Swapping side chains on a minibinder for a Cetobacterium tetraphosphatase

The target is the symmetrical bis(5'-nucleosyl)-tetraphosphatase from Cetobacterium.

Target sequence: MDIDYLKNELKKVLSIKRYEHSIRVLETATNLASIYKANNSKVEIAAILHDYAKEMNNTEIRNICNIFFKEETKDYMNVDEILHSFAGVYFAKEKFKISDFEILNAIKYHTTGRKEMTLIEKIVYISDAIEPKRDYPHVEEIRKLALVNLDDAILFEANRKIEYLVKNGSIIHLNSVDMRNHLLMAKAK

Starting binder: MKLSPKIRAAAKEAVEEYRKFYGLKSSSGKKPSSAQANVDADSMDDRVLDAFLALWNPEAHKRLNQ

Modelled complex:
């Protein structure tokens, strides 16, 4: 899969701002892949495609989710951030002919995380949170953790995001809770 | 991949700054994880050193690659 081809296809569906975010995530994820010895090719594809469906029409995203991801999305149909991740898997499979589960799952769970993430899933999840233009409080602490302890960085980000969602009265996906608890239990051992 | 001497030196300095920031040479009650215990520039190949500098100090990395 040619990364320049994927970049060009992404430009057709994303605003310049969201495209540039995707490029920063790609660069961040590639550097983390080098540090953690992850498969660089798979990390690149998942990172560049993670937001492919981000700015797609909400009716189309909802239709894709209802047809192909009904059981996984039925309780979250008004949570745009979650739905685009599932619609992104549809396009990775059907438009880009990707059948590799590590790539598809890294796209699918990049917003919520999940219990027992693979290394590639962890890298894409955290890269989306810490790319250089993210400027929310404590992001530098997460960046520093990610350099040497990927799970601690993910746990910090999970706590930050859950606190934010609670404060705003927003829906919390159960996958994020499962991810957080899994990481806490692994750390306690 | 081969780094220029300037970039390699900057990357090694970034690793040492990281170690000082987290106190990894200190035994003041903090036990490093296995990942933290492996933060050692001498054990990093040039690809890992370059990635570390790019993440730790992106402005320096960009400047040195001009």
């Amino acid at each position: 899969m040619d990364i320049d081809y994927l970049k060009n296809e992404l430009k057709k569906v994303l605003s310049i701002k969201r495209y540039e975010h995707s490029i920063r995530v790609l660069e961040t994820a590639t550097n983390l892949a080098s540090i953690y010895k992850a498969n660089n090719s798979k990390v690149e594809i998942a990172a560049i495609l993670h937001d492919y469906a981000k700015e797609m029409n909400n009716t189309e995203i909802r239709n894709i989710c209802n047809i192909f991801f009904k059981e996984e999305t039925k309780d979250y149909m008004n949570v745009d951030e979650i739905l685009h991740s599932f619609a992104g898997v549809y396009f990775a499979k059907e438009k880009f002919k990707i059948s590799d589960f590590e790539i598809l799952n890294a796209i699918k769970y990049h917003t919520t995380g999940r219990k027992e993430m693979t290394l590639i899933e962890k890298i894409v999840y955290i890269s989306d949170a810490i790319e250089p233009k993210r400027d929310y409080p404590h992001v530098e602490e997460i960046r520093k953790l990610a350099l040497v302890n990927l799970d601690d960085a993910i746990l910090f980000e999970a706590n930050r995001k859950i606190e934010y969602l609670v404060k705003n009265g927003s829906i919390i996906h159960l996958n994020s809770v499962d991810m957080r608890n899994h990481l806490l239990m692994a750390k306690a051992k | 991949m081969k780094l220029s001497p300037k970039i390699r030196a900057a990357a090694k300095e970034a690793v040492e700054e990281y170690r000082k920031f987290y106190g990894l040479k200190s035994s003041s009650g903090k036990k490093p994880s296995s990942a933290q215990a492996n933060v050692d520039a001498d054990s990093m190949d040039d690809r890992v050193l370059d990635a570390f500098l790019a993440l730790w100090n992106p402005e320096a990395h960009k400047r040195l690659n001009q």

All structures and changes in binding here come from computer prediction, not from lab measurements.

Is binding lost with W56Y, made in the starting binder? Yes, predicted binding declines sharply. The binder's Trp56, in its second helix, rests against the target's Lys144 and Leu147. Tyrosine offers a smaller ring, but this design has no reliable pose to show what goes wrong. The starting binder remains the template, meaning the best design so far.

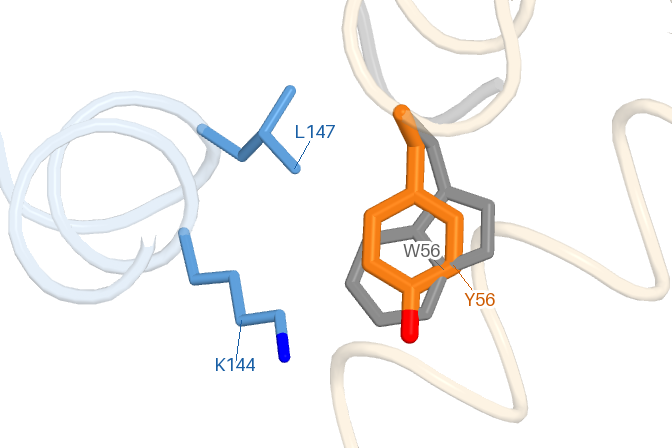
W56Y is laid onto the template's pose near the target's Lys144 and Leu147, with the old side chain gray, the new one orange and target residues blue. Each close-up shows one of several predicted models, with close polar atoms joined by dashes; only those that persist from model to model count as bonds in the text.

Does pairing Y18F with F52L damage binding? It does; modelled binding suffers badly. The binder's Tyr18, in the first helix, lies against the target's Lys144, Leu147 and Val148, while its Phe52, in the second, also meets Leu147. One swap removes a hydroxyl and the other a ring, and with no dependable pose, either could be responsible.

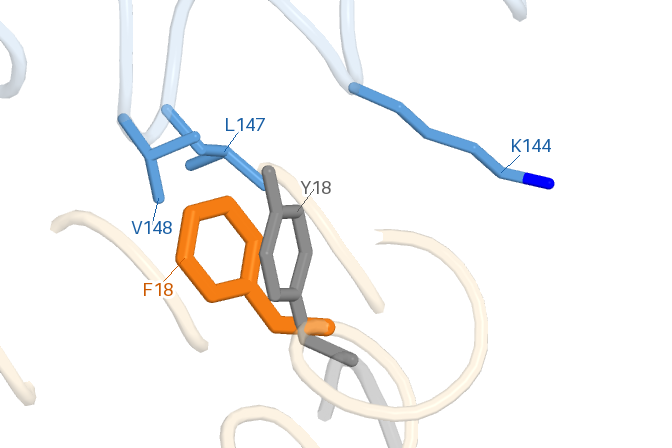
Y18F is overlaid on the template's pose beside the target's Lys144, Leu147 and Val148.

Does F52P raise binding? It doesn't; predicted binding falls steeply, and the binder's placement becomes uncertain. Proline takes away the ring that covers the target's Leu147 and cannot donate a backbone hydrogen bond, so it probably disturbs the helix too.

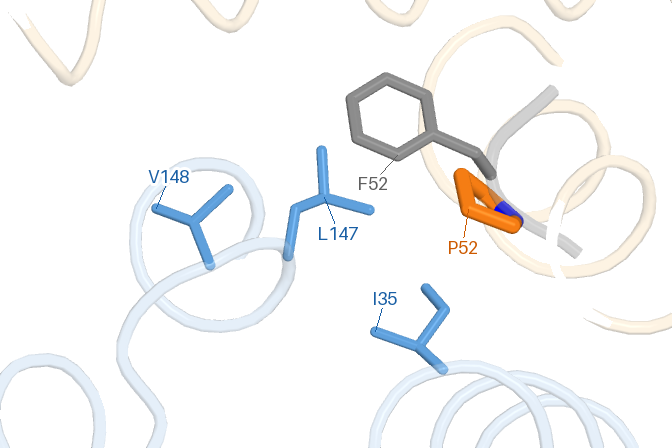
F52P is set on the template's pose with the target's Ile35, Leu147 and Val148.

Is binding lost with V48I? Yes, the model expects a large decline and finds no convincing pose. The binder's Val48 sits in the second helix against the target's Ile35. Isoleucine is similarly hydrophobic but one carbon larger, which suggests there is little spare room.

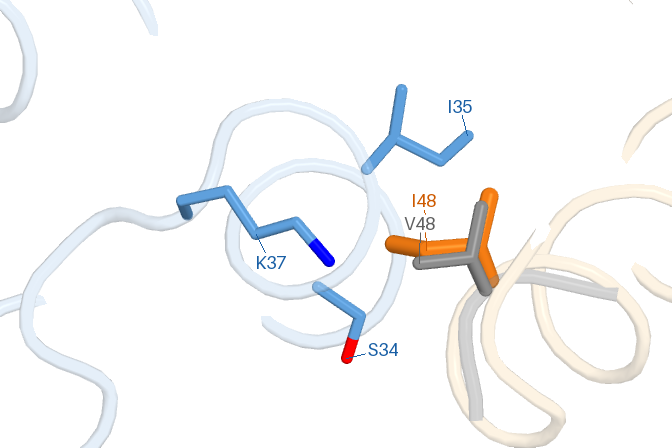
V48I is overlaid on the template's pose near the target's Ser34, Ile35 and Lys37.

Do Y22D and Q36F together damage binding? They do; computed binding suffers heavily, with no clear pose. The binder's Tyr22, in the first helix, leans on the target's Lys144, and its loop residue Gln36 touches Val148. Aspartate gives up a broad packing surface and phenylalanine adds bulk to the loop, but their effects cannot be separated.

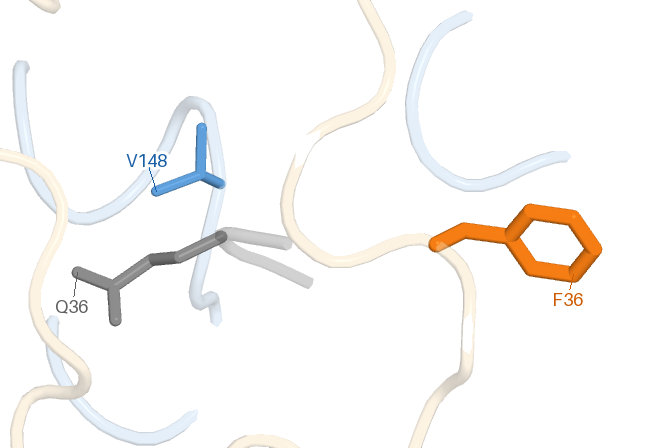
Q36F is laid onto the template's pose beside the target's Val148.

Does Y18F alone raise binding? It does, in the prediction, and this design becomes the template. Phe18 keeps the contacts with the target's Lys144, Leu147 and Val148, and a ring without a hydroxyl may better suit this largely nonpolar patch. In the binder's loop, Gln36 leaves Val148, but Ala35 gains a backbone hydrogen bond to the target's Leu150 and a contact with Asp151, and Ala37 meets the target's Tyr36. The earlier pair's decline now points to F52L, alone or in combination.

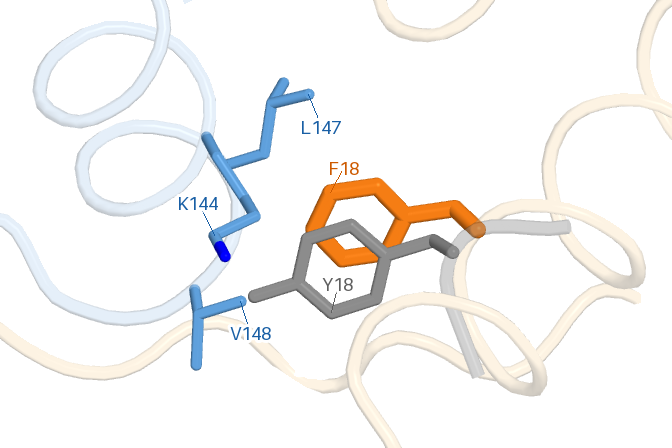
Y18F is shown with the target's Lys144, Leu147 and Val148.

Is binding lost with F18D and L55I? Yes, predicted binding drops a long way, leaving no trustworthy pose. Aspartate puts a charge where the binder's Phe18 covers the target's Leu147 and Val148. Isoleucine changes the branching of the binder's Leu55, which nestles among the target's Thr28, Asn31, Leu32 and Leu147. Either could spoil the fit.

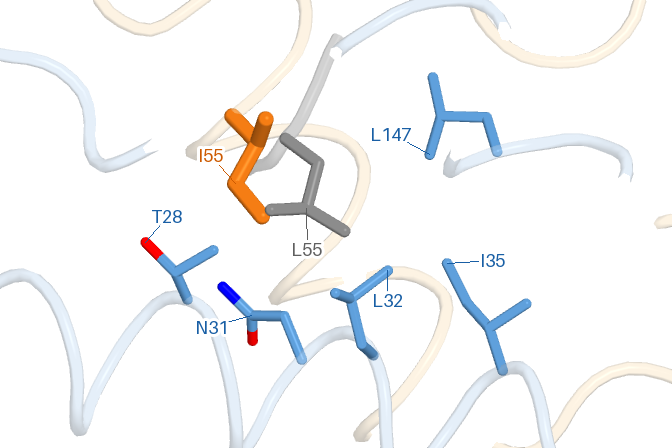
L55I is overlaid on the template's pose among the target's Thr28, Asn31, Leu32, Ile35 and Leu147.

Does W56Y damage binding now that the template carries Phe18? It doesn't; modelled binding improves, and the swap is kept. Tyr56 holds the target's Leu147 but gives up tryptophan's contact with Lys144, while the binder's Phe52 gains one with the target's Ile35. Perhaps the smaller ring lets the helix settle differently. The same swap fares far worse beside Tyr18, so its value depends on the rest of the binder.

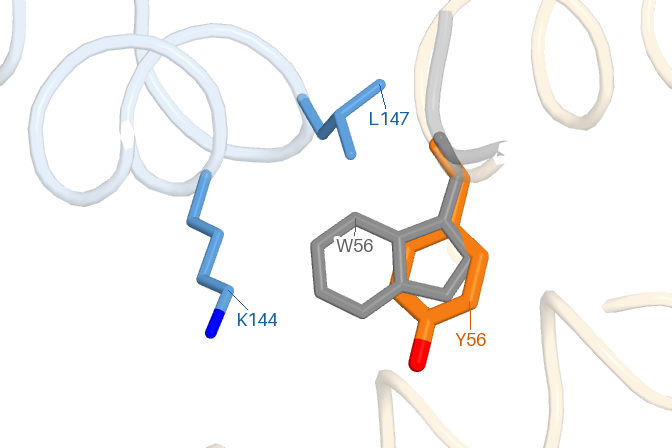
W56Y is shown with the target's Lys144 and Leu147.

Does R47L raise binding? It doesn't; expected binding is much lower, and no firm pose emerges. The binder's Arg47, in the second helix, lies against the target's Ser34, to which it hydrogen-bonds in the starting design. Shorter, uncharged leucine may be a poor match for that polar spot.

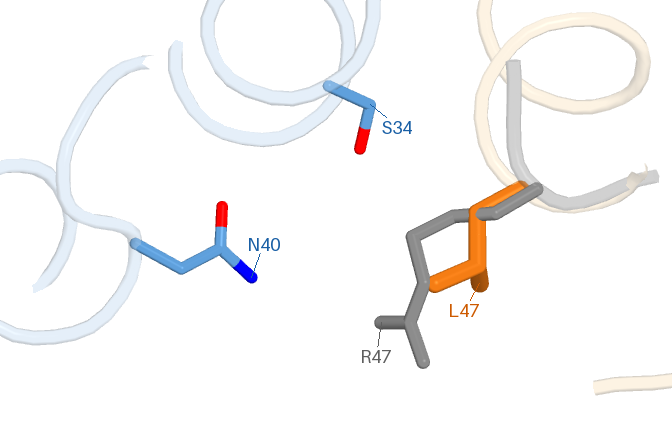
R47L is set on the template's pose near the target's Ser34 and Asn40.

Is binding lost with L24Y? Yes, predicted binding declines steeply. In the template, the binder's loop residue Leu24 touches the target's Val148. A bigger, rigid ring may not fit there, though the model cannot place this design well enough to tell.

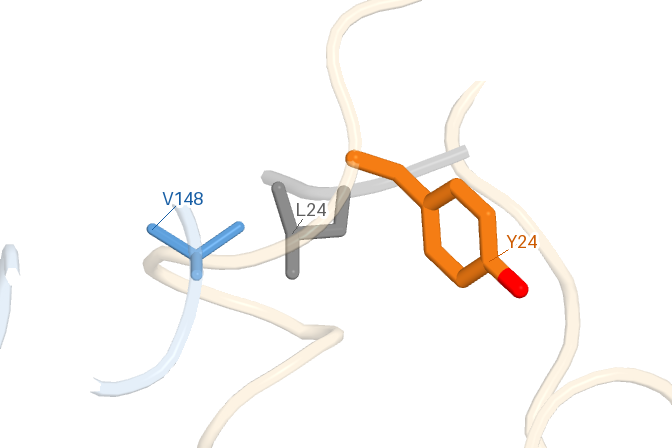
L24Y is laid onto the template's pose beside the target's Val148.

Does F18W damage binding? It does; computed binding suffers greatly, and the pose is unresolved. Tryptophan is still aromatic, but its double ring may be too large for the space the binder's Phe18 fills against the target's Lys144, Leu147 and Val148.

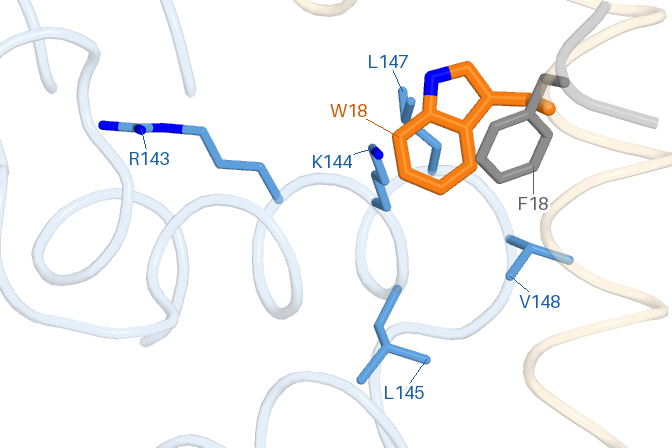
F18W is overlaid on the template's pose near the target's Arg143, Lys144, Leu145, Leu147 and Val148.

Does A37V raise binding? It doesn't; it lowers predicted binding considerably. The binder's loop residue Ala37 touches the target's Tyr36 and Val148 and forms a backbone hydrogen bond with Val148. Valine keeps all this and adds the target's Ile35, but the pose shifts. The contacts alone don't explain the decline, though the extra bulk may nudge the binder out of place.

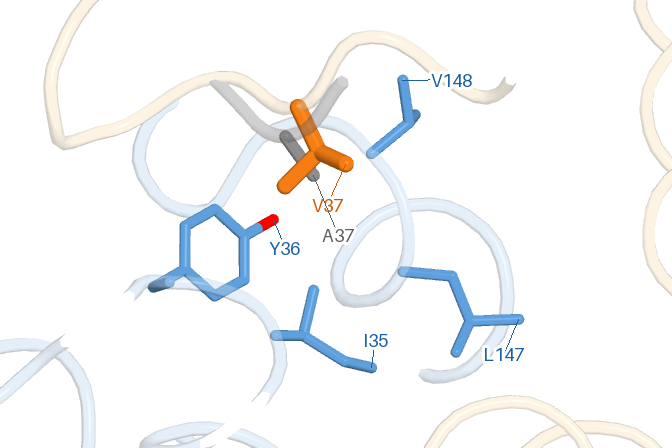
A37V is shown with the target's Ile35, Tyr36, Leu147 and Val148.

Is binding lost with S34R and A37M? Yes, modelled binding declines sharply, with no reliable pose. The binder's Ser34 only grazes the target's Tyr36 and Leu119, while its Ala37 sits against Tyr36 and Val148. Both swaps enlarge loop side chains. Crowding at position 37 would fit the valine result, but arginine could also be responsible.

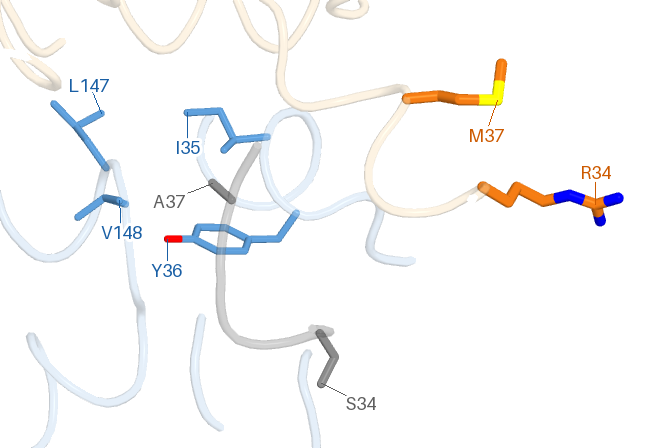
A37M and S34R are set on the template's pose near the target's Ile35, Tyr36, Leu147 and Val148.

Does A51W damage binding? It does; predicted binding suffers severely, and the binder finds no settled position. Its Ala51 faces the target's Asn31 from the second helix. Where a methyl group already reaches the target, tryptophan probably holds the two helices apart.

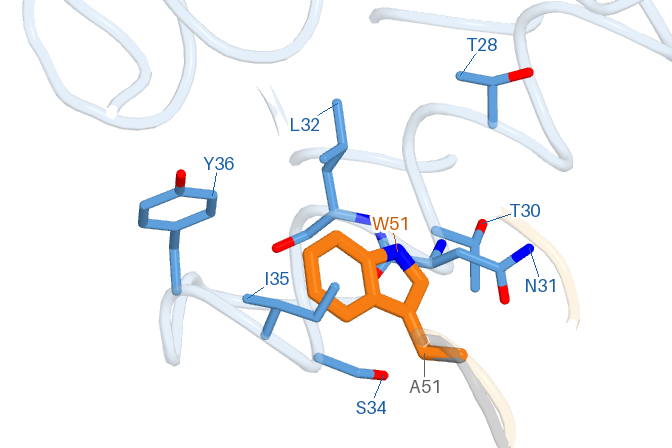
A51W is overlaid on the template's pose among target residues including Asn31, Ser34 and Ile35.

Do F18Q and Y22Q together raise binding? They don't; expected binding is far lower, with no convincing pose. Both of these first-helix rings lie against the target's Lys144, and Phe18 also covers Leu147 and Val148. Flexible, polar glutamines likely replace that packing poorly, though neither swap is tested alone.

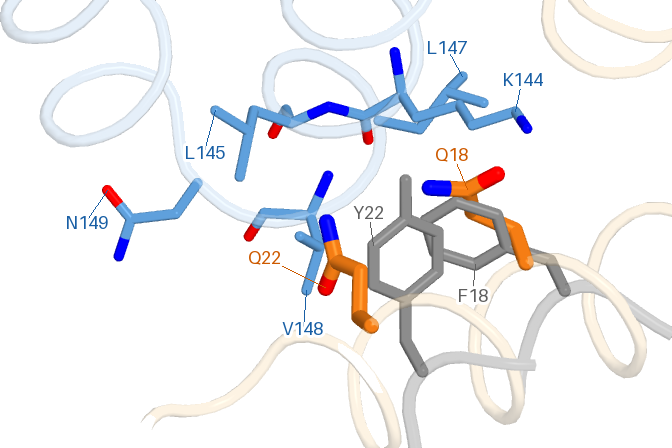
F18Q and Y22Q are laid onto the template's pose near target residues including Lys144, Leu147 and Val148.

Is binding lost with A35S and V48A? No, predicted binding improves, and both swaps are kept. The binder's Ser35 retains alanine's backbone hydrogen bond to the target's Leu150 and adds hydrogen bonds to Lys122 and Asp151, charged partners well suited to a hydroxyl. The binder's Ala48 only brushes the target's Ser34 and Ile35, where valine pressed on Ile35, and its Ala51 now reaches Ile35. The gain could come from the new bonds, a closer-fitting helix or both.

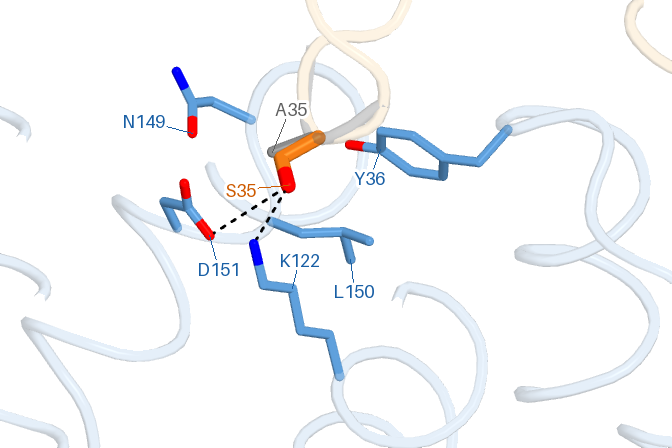
A35S is shown with the target's Tyr36, Lys122, Asn149, Leu150 and Asp151.

This last design is the best overall. It carries Y18F, A35S, V48A and W56Y, has a confidently modelled interface, and is predicted to bind far better than the starting binder.

Final binder: MKLSPKIRAAAKEAVEEFRKFYGLKSSSGKKPSSSQANVDADSMDDRALDAFLALYNPEAHKRLNQ

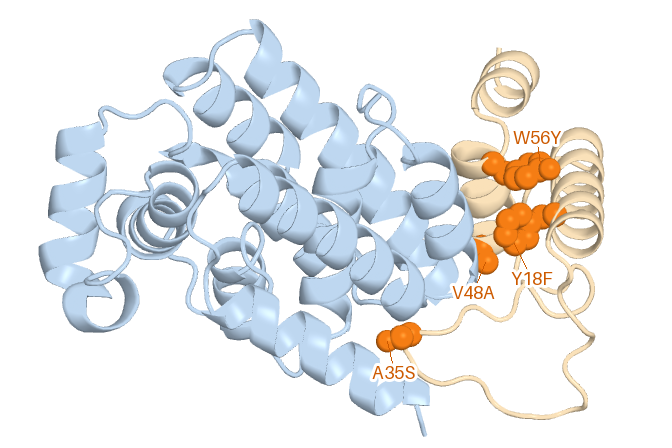
The final complex shows the target in pale blue and the binder in pale orange, with side chains that differ from the start as orange spheres.

The predictions favor a binder that covers the target's Leu147 and Val148 with closely fitted hydrophobic side chains. Binder position 18 does best with phenylalanine, ahead of tyrosine and tryptophan. Phe52 and Leu55 bridge from Leu147 to the target helix bearing Asn31 and Ile35, and tyrosine suits position 56 once Phe18 is present. The binder's Tyr22 rests on Lys144, and its Leu24 and Val39 flank Val148.

Elsewhere, the models prefer small or polar residues. In the binder's loop, Ser35 and Ala37 form backbone hydrogen bonds to the target's Leu150 and Val148, with the serine also engaging Lys122 and Asp151. In the second helix, they favor arginine at 47 and alanine at 51, and the best design has alanine at 48, a swap tested only alongside Ser35. They argue against added bulk at binder positions 18, 24, 37, 48 and 51, proline at 52, and, less directly, polar replacements for the first helix's rings.